# Designing a minibinder for the Calx-beta domain of ADGRV1

A tyrosine marks this site on the Calx-beta domain of human adhesion G-protein coupled receptor V1. It lies in a strand whose backbone pairs with the first strand of an 88-residue minibinder.

Target sequence: KPYGVLSFNSVLFERTVIIDEDRISRYEEITVVRNGGTHGNVSANWVLTRNSTDPSPVTADIRPSSGVLHFAQGQMLATIPLTVVDDDLPEEAEAYLLQIL

Starting binder: GEYLEVNSPAEVAALAAFIQAAAKDAKKGKRRAKIIILLNPEAEDGDTVPLSVKRIIRDKDGDVVDEVNKNFRMSKEDFAEFLKLLKQ

Folding the sequences together gives this model.
Amino acid sequence: KPYGVLSFNSVLFERTVIIDEDRISRYEEITVVRNGGTHGNVSANWVLTRNSTDPSPVTADIRPSSGVLHFAQGQMLATIPLTVVDDDLPEEAEAYLLQIL
Amino acid sequence: GEYLEVNSPAEVAALAAFIQAAAKDAKKGKRRAKIIILLNPEAEDGDTVPLSVKRIIRDKDGDVVDEVNKNFRMSKEDFAEFLKLLKQ
Repeated sequence: KPYGVLSFNSVLFERTVIIDEDRISRYEEITVVRNGGTHGNVSANWVLTRNSTDPSPVTADIRPSSGVLHFAQGQMLATIPLTVVDDDLPEEAEAYLLQIL
Repeated sequence: GEYLEVNSPAEVAALAAFIQAAAKDAKKGKRRAKIIILLNPEAEDGDTVPLSVKRIIRDKDGDVVDEVNKNFRMSKEDFAEFLKLLKQ
């Protein structure tokens, strides 16, 4: 594959905690690696969805919930910047799916 | 990254239980848990699904007090069961 294979880097980056009244927000950068070929410009859509029966929008917890990654010619790394919102109320642990389409 | 293979329904159940157990303990201590499953688009290794699981536990002040980042491979059927077991 001349355009490479996209995969997630499992290394977690935490940058800033923002406290807003009853909530704590953190910035996460999810690294996507382009391996096996870096020929050409490549774009990939990504989506974040909730893996639970909770009907509320995923953007109440993590935002944004979709976007486009762009890799320039020869570019091997790009990041998905997520804001993780946490309130001061205890919650059941919920799973989220981050998928590159 | 190094991928751990999950090769049976029992292993799937054990993994789901392991991930959830620390989240239950965190809730008891007023900590918060998020589980983010990162789906790699690659499915070229036969019928297996490569994924990364990120489990982050924070205290009430927002500081990370525990974190798991692990890579797994499992069949598509086992992955569907894994997601089902993680739902509330």

All structures and binding changes here are computed predictions, not measurements. Each variant is compared with the parent sequence, the best design so far, and every change is made in the binder.

1. Leu39, in the first strand, pairs with the backbone of target Leu98 and touches Gln99. Does Leu39 to Phe compromise binding? No, predicted binding improves greatly, and the change is kept. Phe39 retains both contacts and adds a backbone hydrogen bond to target Ile100, suggesting that the ring helps extend the strand pairing.

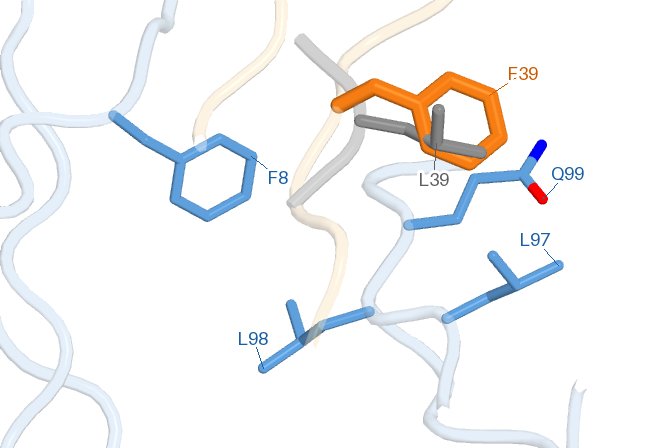
Leu39 to Phe, with the old side chain gray, the new one orange, and target Phe8, Leu97, Leu98 and Gln99 blue. Throughout, dashed lines are the polar contacts of just the one model drawn; only those that persist from model to model count as bonds in the text.

2. Ile37, in the same strand, pairs with target Tyr96 and Leu98 and rests against Leu97. How does Ile37 to Leu affect recognition? Predicted recognition suffers, so isoleucine stays. Leucine makes the same contacts, but binder Ile36 loses target Ile62 and Tyr96. Isoleucine's beta branching may hold the strand in better shape.

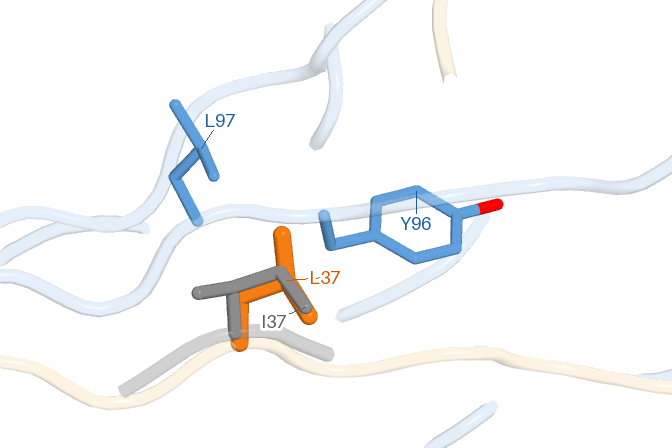
Ile37 to Leu beside target Tyr96 and Leu97.

3. Glu42, in a loop, grazes target Val5. Is Glu42 to Met likely to make the binder stickier? No, the prediction is that it is probably less sticky, and the change is dropped. Methionine finds no lasting partner, and the contacts offer no clear explanation.

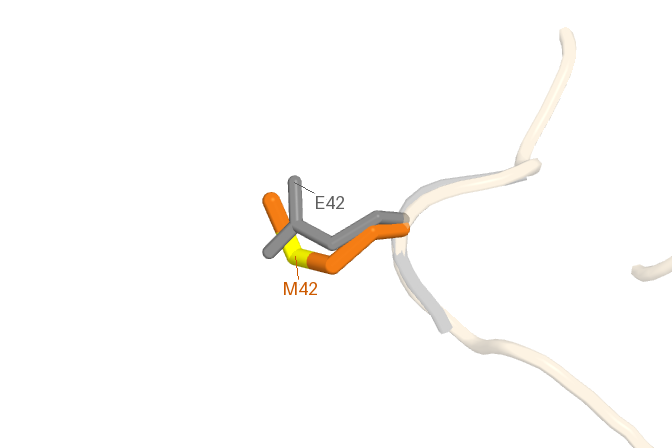
Glu42 to Met, with no target residue close enough to draw.

4. Ile37 still lies against target Leu97, between its backbone partners Tyr96 and Leu98. Does Ile37 to Val compromise binding? No, it is predicted to match the parent sequence, which stands. Valine preserves those contacts. It shares the beta branching that leucine lacks, so shape seems to matter more than size here.

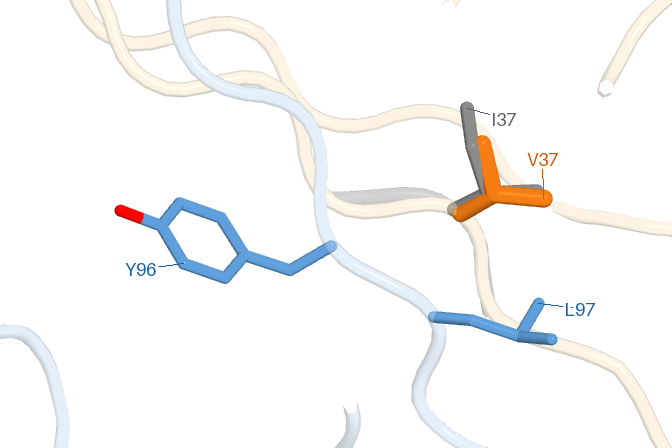
Ile37 to Val beside target Tyr96 and Leu97.

5. Lys70, in the third strand, brushes target Ser10. What does Lys70 to Tyr do to recognition? Modelled recognition suffers, and lysine stays. The ring makes no stable target contact, leaving the cause unclear.

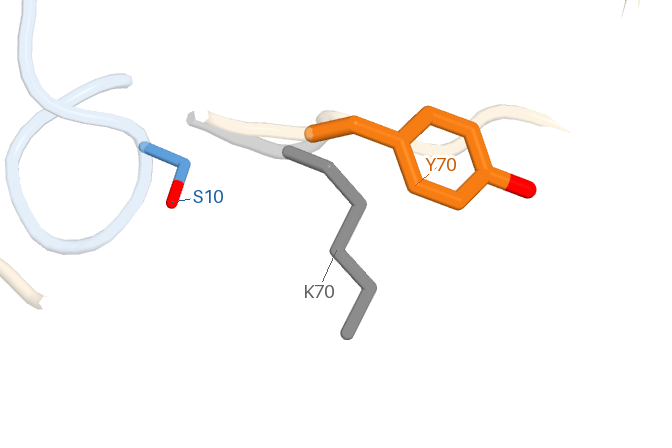
Lys70 to Tyr near target Ser10.

6. First-strand Leu38 sits against target Phe8, Ile30 and Leu98, while loop residue Ala43 only just reaches target Val5 and Leu6. Are Leu38 to Met and Ala43 to Leu likely to make the binder stickier? Yes, it is predicted to be stickier, and both are kept. Met38 meets the same hydrophobic patch, and Leu43 lies against target Val5 and Ser7. Fuller packing may explain the gain, though neither change can be credited alone.

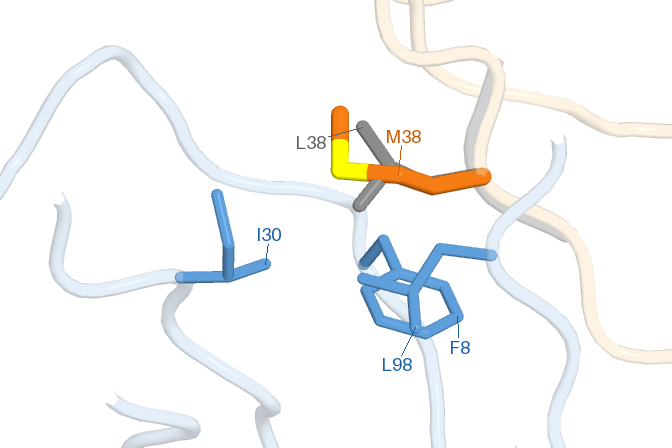
Leu38 to Met among target Phe8, Ile30 and Leu98.

7. The backbone of terminal Gly1 hydrogen-bonds to target Asn9, and first-strand Ala33 skims target Glu92, Ala93 and Glu94. Do Gly1 to Asn and Ala33 to Val compromise binding? No, computed binding is about equal, and neither is kept. Asn1 loses the hydrogen bond, while Val33 touches target Ala93 and pairs with Glu94. The loss and gain may cancel.

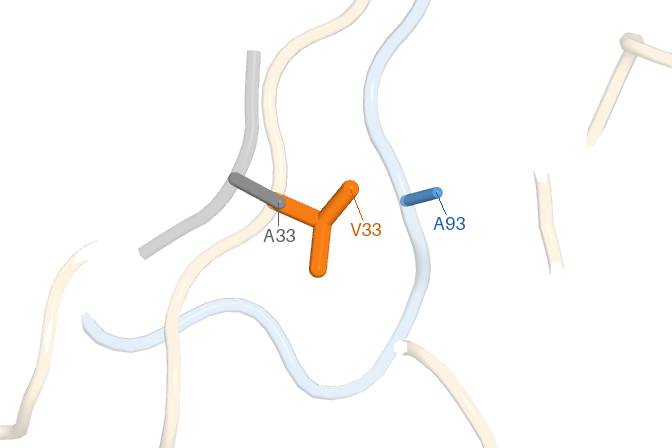
Ala33 to Val beside target Ala93.

8. Ala23, in the first helix, lightly contacts target Ala93. First-strand Ile35 pairs with target Glu94 and Tyr96 and touches Ala95. How do Ala23 to Asp and Ile35 to Arg affect recognition? Predicted recognition suffers greatly, and both are discarded. Asp23 has no steady partner, and Arg35 forms a salt bridge with target Glu14 but stops pairing with Glu94. The binder shifts, also losing its pairing with target Ile100. Charge at these nonpolar positions may disrupt the fit, but either change could be responsible.

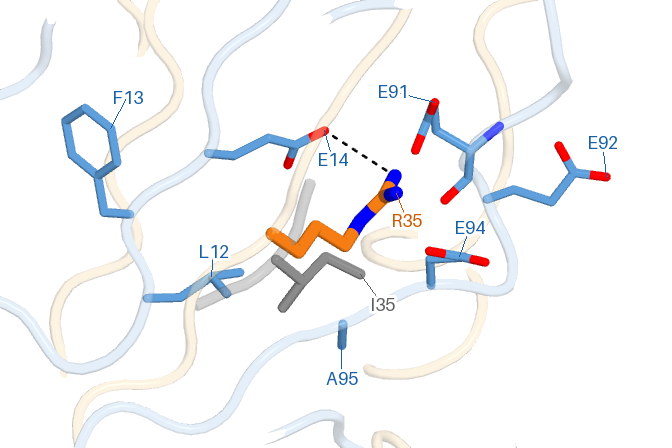
Ile35 to Arg with nearby target residues including Leu12, Glu14, Glu91 and Ala95.

9. Tyr3, in the opening loop, leans against target Asn9 and hydrogen-bonds to it. Is Tyr3 to Thr likely to make the binder stickier? No, it is expected to be less sticky, so tyrosine stays. Both Thr3 and binder Gly1 lose hold of target Asn9. Threonine also carries a hydroxyl but is probably too short to reach.

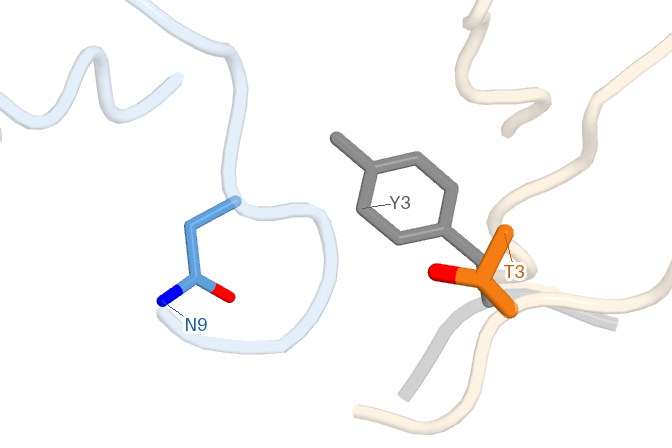
Tyr3 to Thr near target Asn9.

10. Loop residue Leu43 contacts target Val5 and Ser7. Does Leu43 to Ile compromise binding? No, modelled binding matches the parent sequence, which is retained. Isoleucine keeps target Val5 but loses Ser7, suggesting that the serine contact is dispensable.

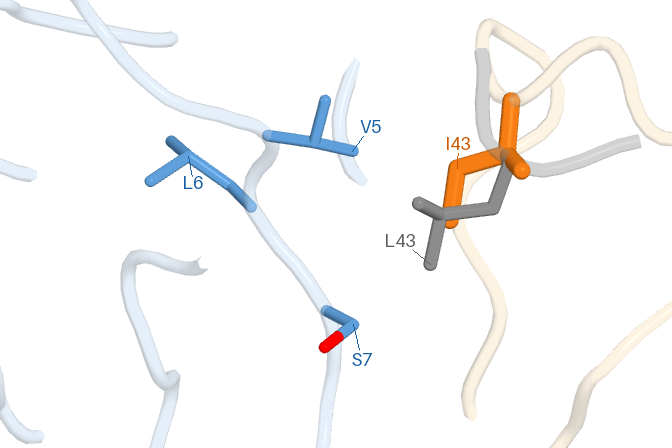
Leu43 to Ile beside target Val5, Leu6 and Ser7.

11. Val64, in a loop, has no consistent target partner. What does Val64 to Glu do to recognition? Predicted recognition looks essentially the same, and valine stays. Glutamate forms a salt bridge with target Arg15 but also approaches target Glu28, so repulsion may offset attraction.

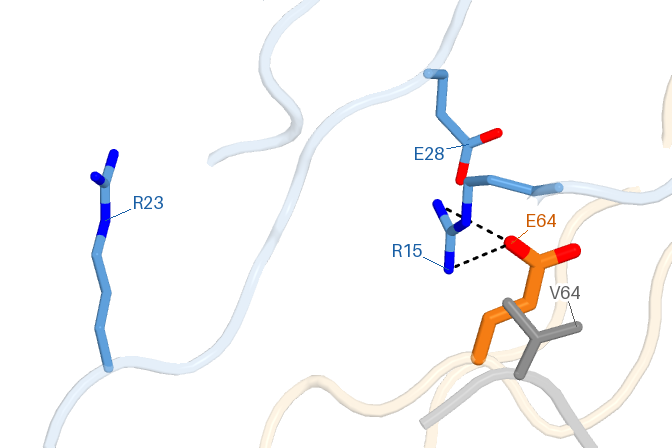
Val64 to Glu near target Arg15, Arg23 and Glu28.

12. Ile35 touches target Ala95 and pairs with Glu94 and Tyr96. Is Ile35 to Val likely to make the binder stickier? No, predicted binding is about unchanged, and isoleucine stays. Valine maintains these contacts, so a smaller beta-branched side chain apparently suffices in this part of the strand.

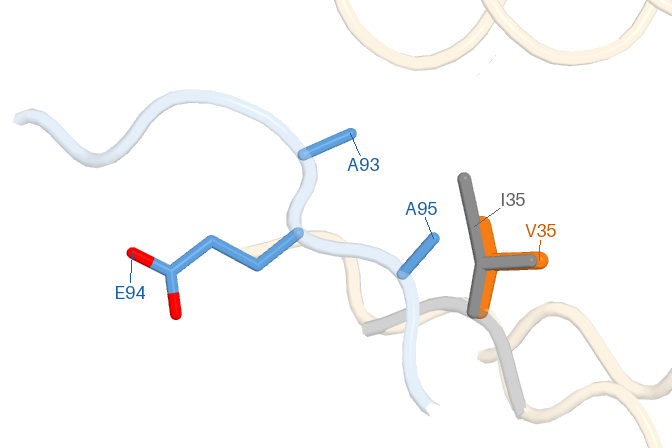
Ile35 to Val beside target Ala93, Glu94 and Ala95.

13. Ala33 makes only glancing contact with target Glu92, Ala93 and Glu94. Does Ala33 to Asn compromise binding? No, it is a slight predicted improvement and joins the parent sequence. Asparagine settles against target Ala93, perhaps through its longer reach. Valine also made that contact in a two-change variant with no net gain, so the explanation is tentative.

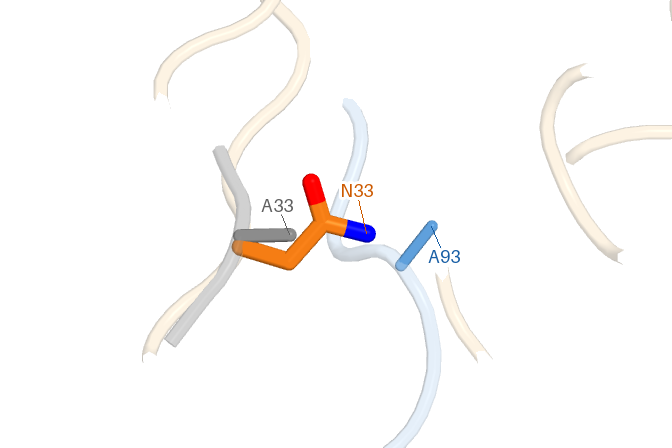
Ala33 to Asn beside target Ala93.

14. Gly1 hydrogen-bonds to target Asn9 through its backbone. How does Gly1 to Phe affect recognition? Computed recognition suffers, and glycine stays. Phenylalanine touches target Asn9 and target Val33, but the backbone bond disappears, as do binder Tyr3's contacts with Asn9. The ring may displace a more useful arrangement.

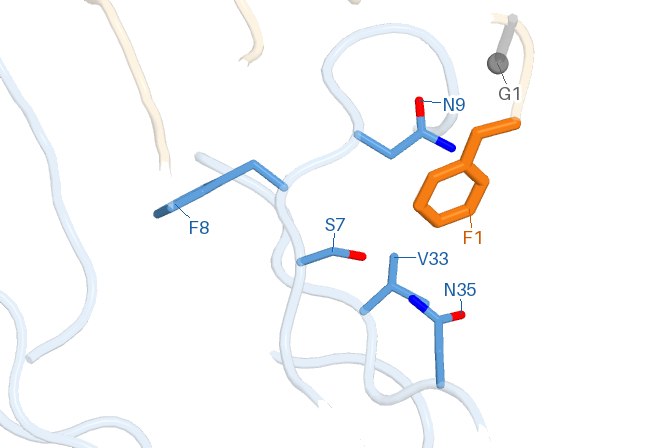
Gly1 to Phe with nearby target residues including Phe8, Asn9 and Val33.

15. Glu67, in the third strand, hydrogen-bonds to target Thr16 and lies near target Glu28. Is Glu67 to Thr likely to make the binder stickier? Yes, it is predicted to be stickier, and the change is kept. Threonine only brushes target Glu14 and Glu28, while binder Lys54 switches its salt bridge from the former to the latter. Relief of repulsion between the glutamates probably outweighs the lost hydrogen bond.

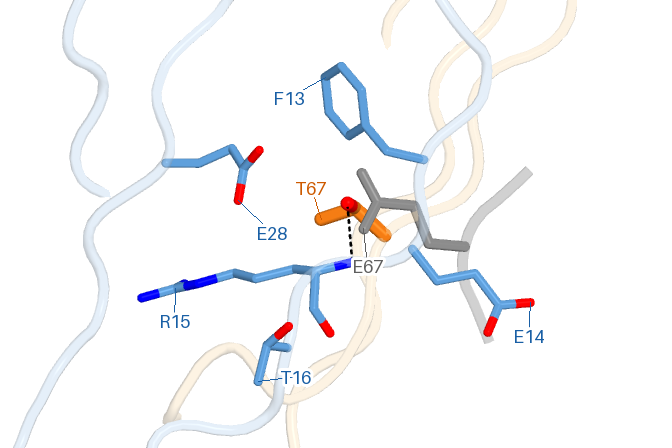
Glu67 to Thr with nearby target residues including Glu14, Thr16 and Glu28.

16. Phe39 pairs with target Leu98 and Ile100 and rests against Leu97 and Gln99. Does Phe39 to Pro compromise binding? Yes, predicted binding weakens, so phenylalanine stays. Proline still touches target Leu97 and Gln99 but loses the backbone pairing, probably because it lacks an amide hydrogen and fits strands poorly.

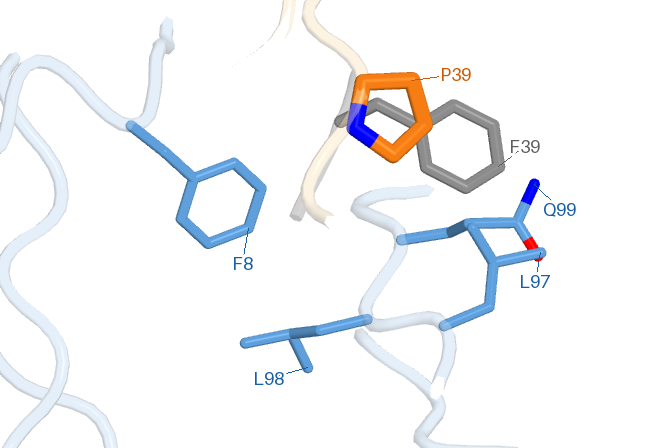
Phe39 to Pro near target Phe8, Leu97, Leu98 and Gln99.

The best design is variant 15, which is predicted to bind far better than the start. It carries Ala33 to Asn, Leu38 to Met, Leu39 to Phe, Ala43 to Leu and Glu67 to Thr.

Final binder: GEYLEVNSPAEVAALAAFIQAAAKDAKKGKRRNKIIIMFNPELEDGDTVPLSVKRIIRDKDGDVVDTVNKNFRMSKEDFAEFLKLLKQ

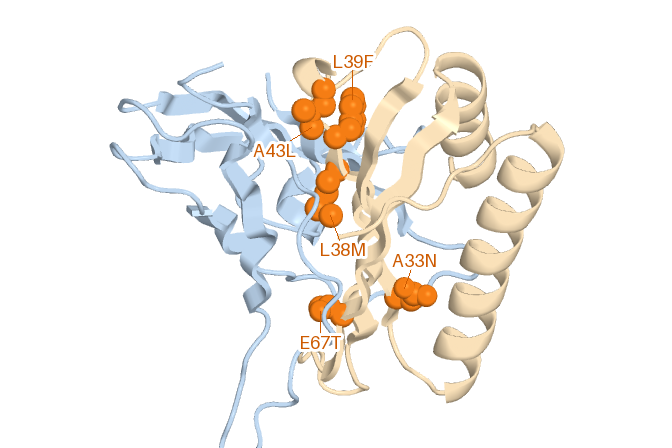
The final complex, with the target pale blue, the binder pale orange and the changed side chains as orange spheres.

The predictions favor a binder strand that pairs along target Glu94 through Ile100, using beta-branched isoleucine or valine at binder positions 35 and 37 and phenylalanine at 39. They also favor binder Met38, against target Phe8, Ile30 and Leu98, combined with leucine or isoleucine at binder position 43, against target Val5.

Around this core, they favor binder Gly1 and Tyr3 beside target Asn9, neutral threonine at binder position 67 near target Glu28, and, slightly, asparagine at binder position 33. Binder Lys34, Lys54 and Arg58 form modelled salt bridges with the target's acidic residues, although no variant tests them.

In the binder, the predictions argue against proline at 39, leucine at 37, threonine at 3, aromatic rings at 1 or 70, the combination of Asp23 and Arg35, and probably methionine at 42.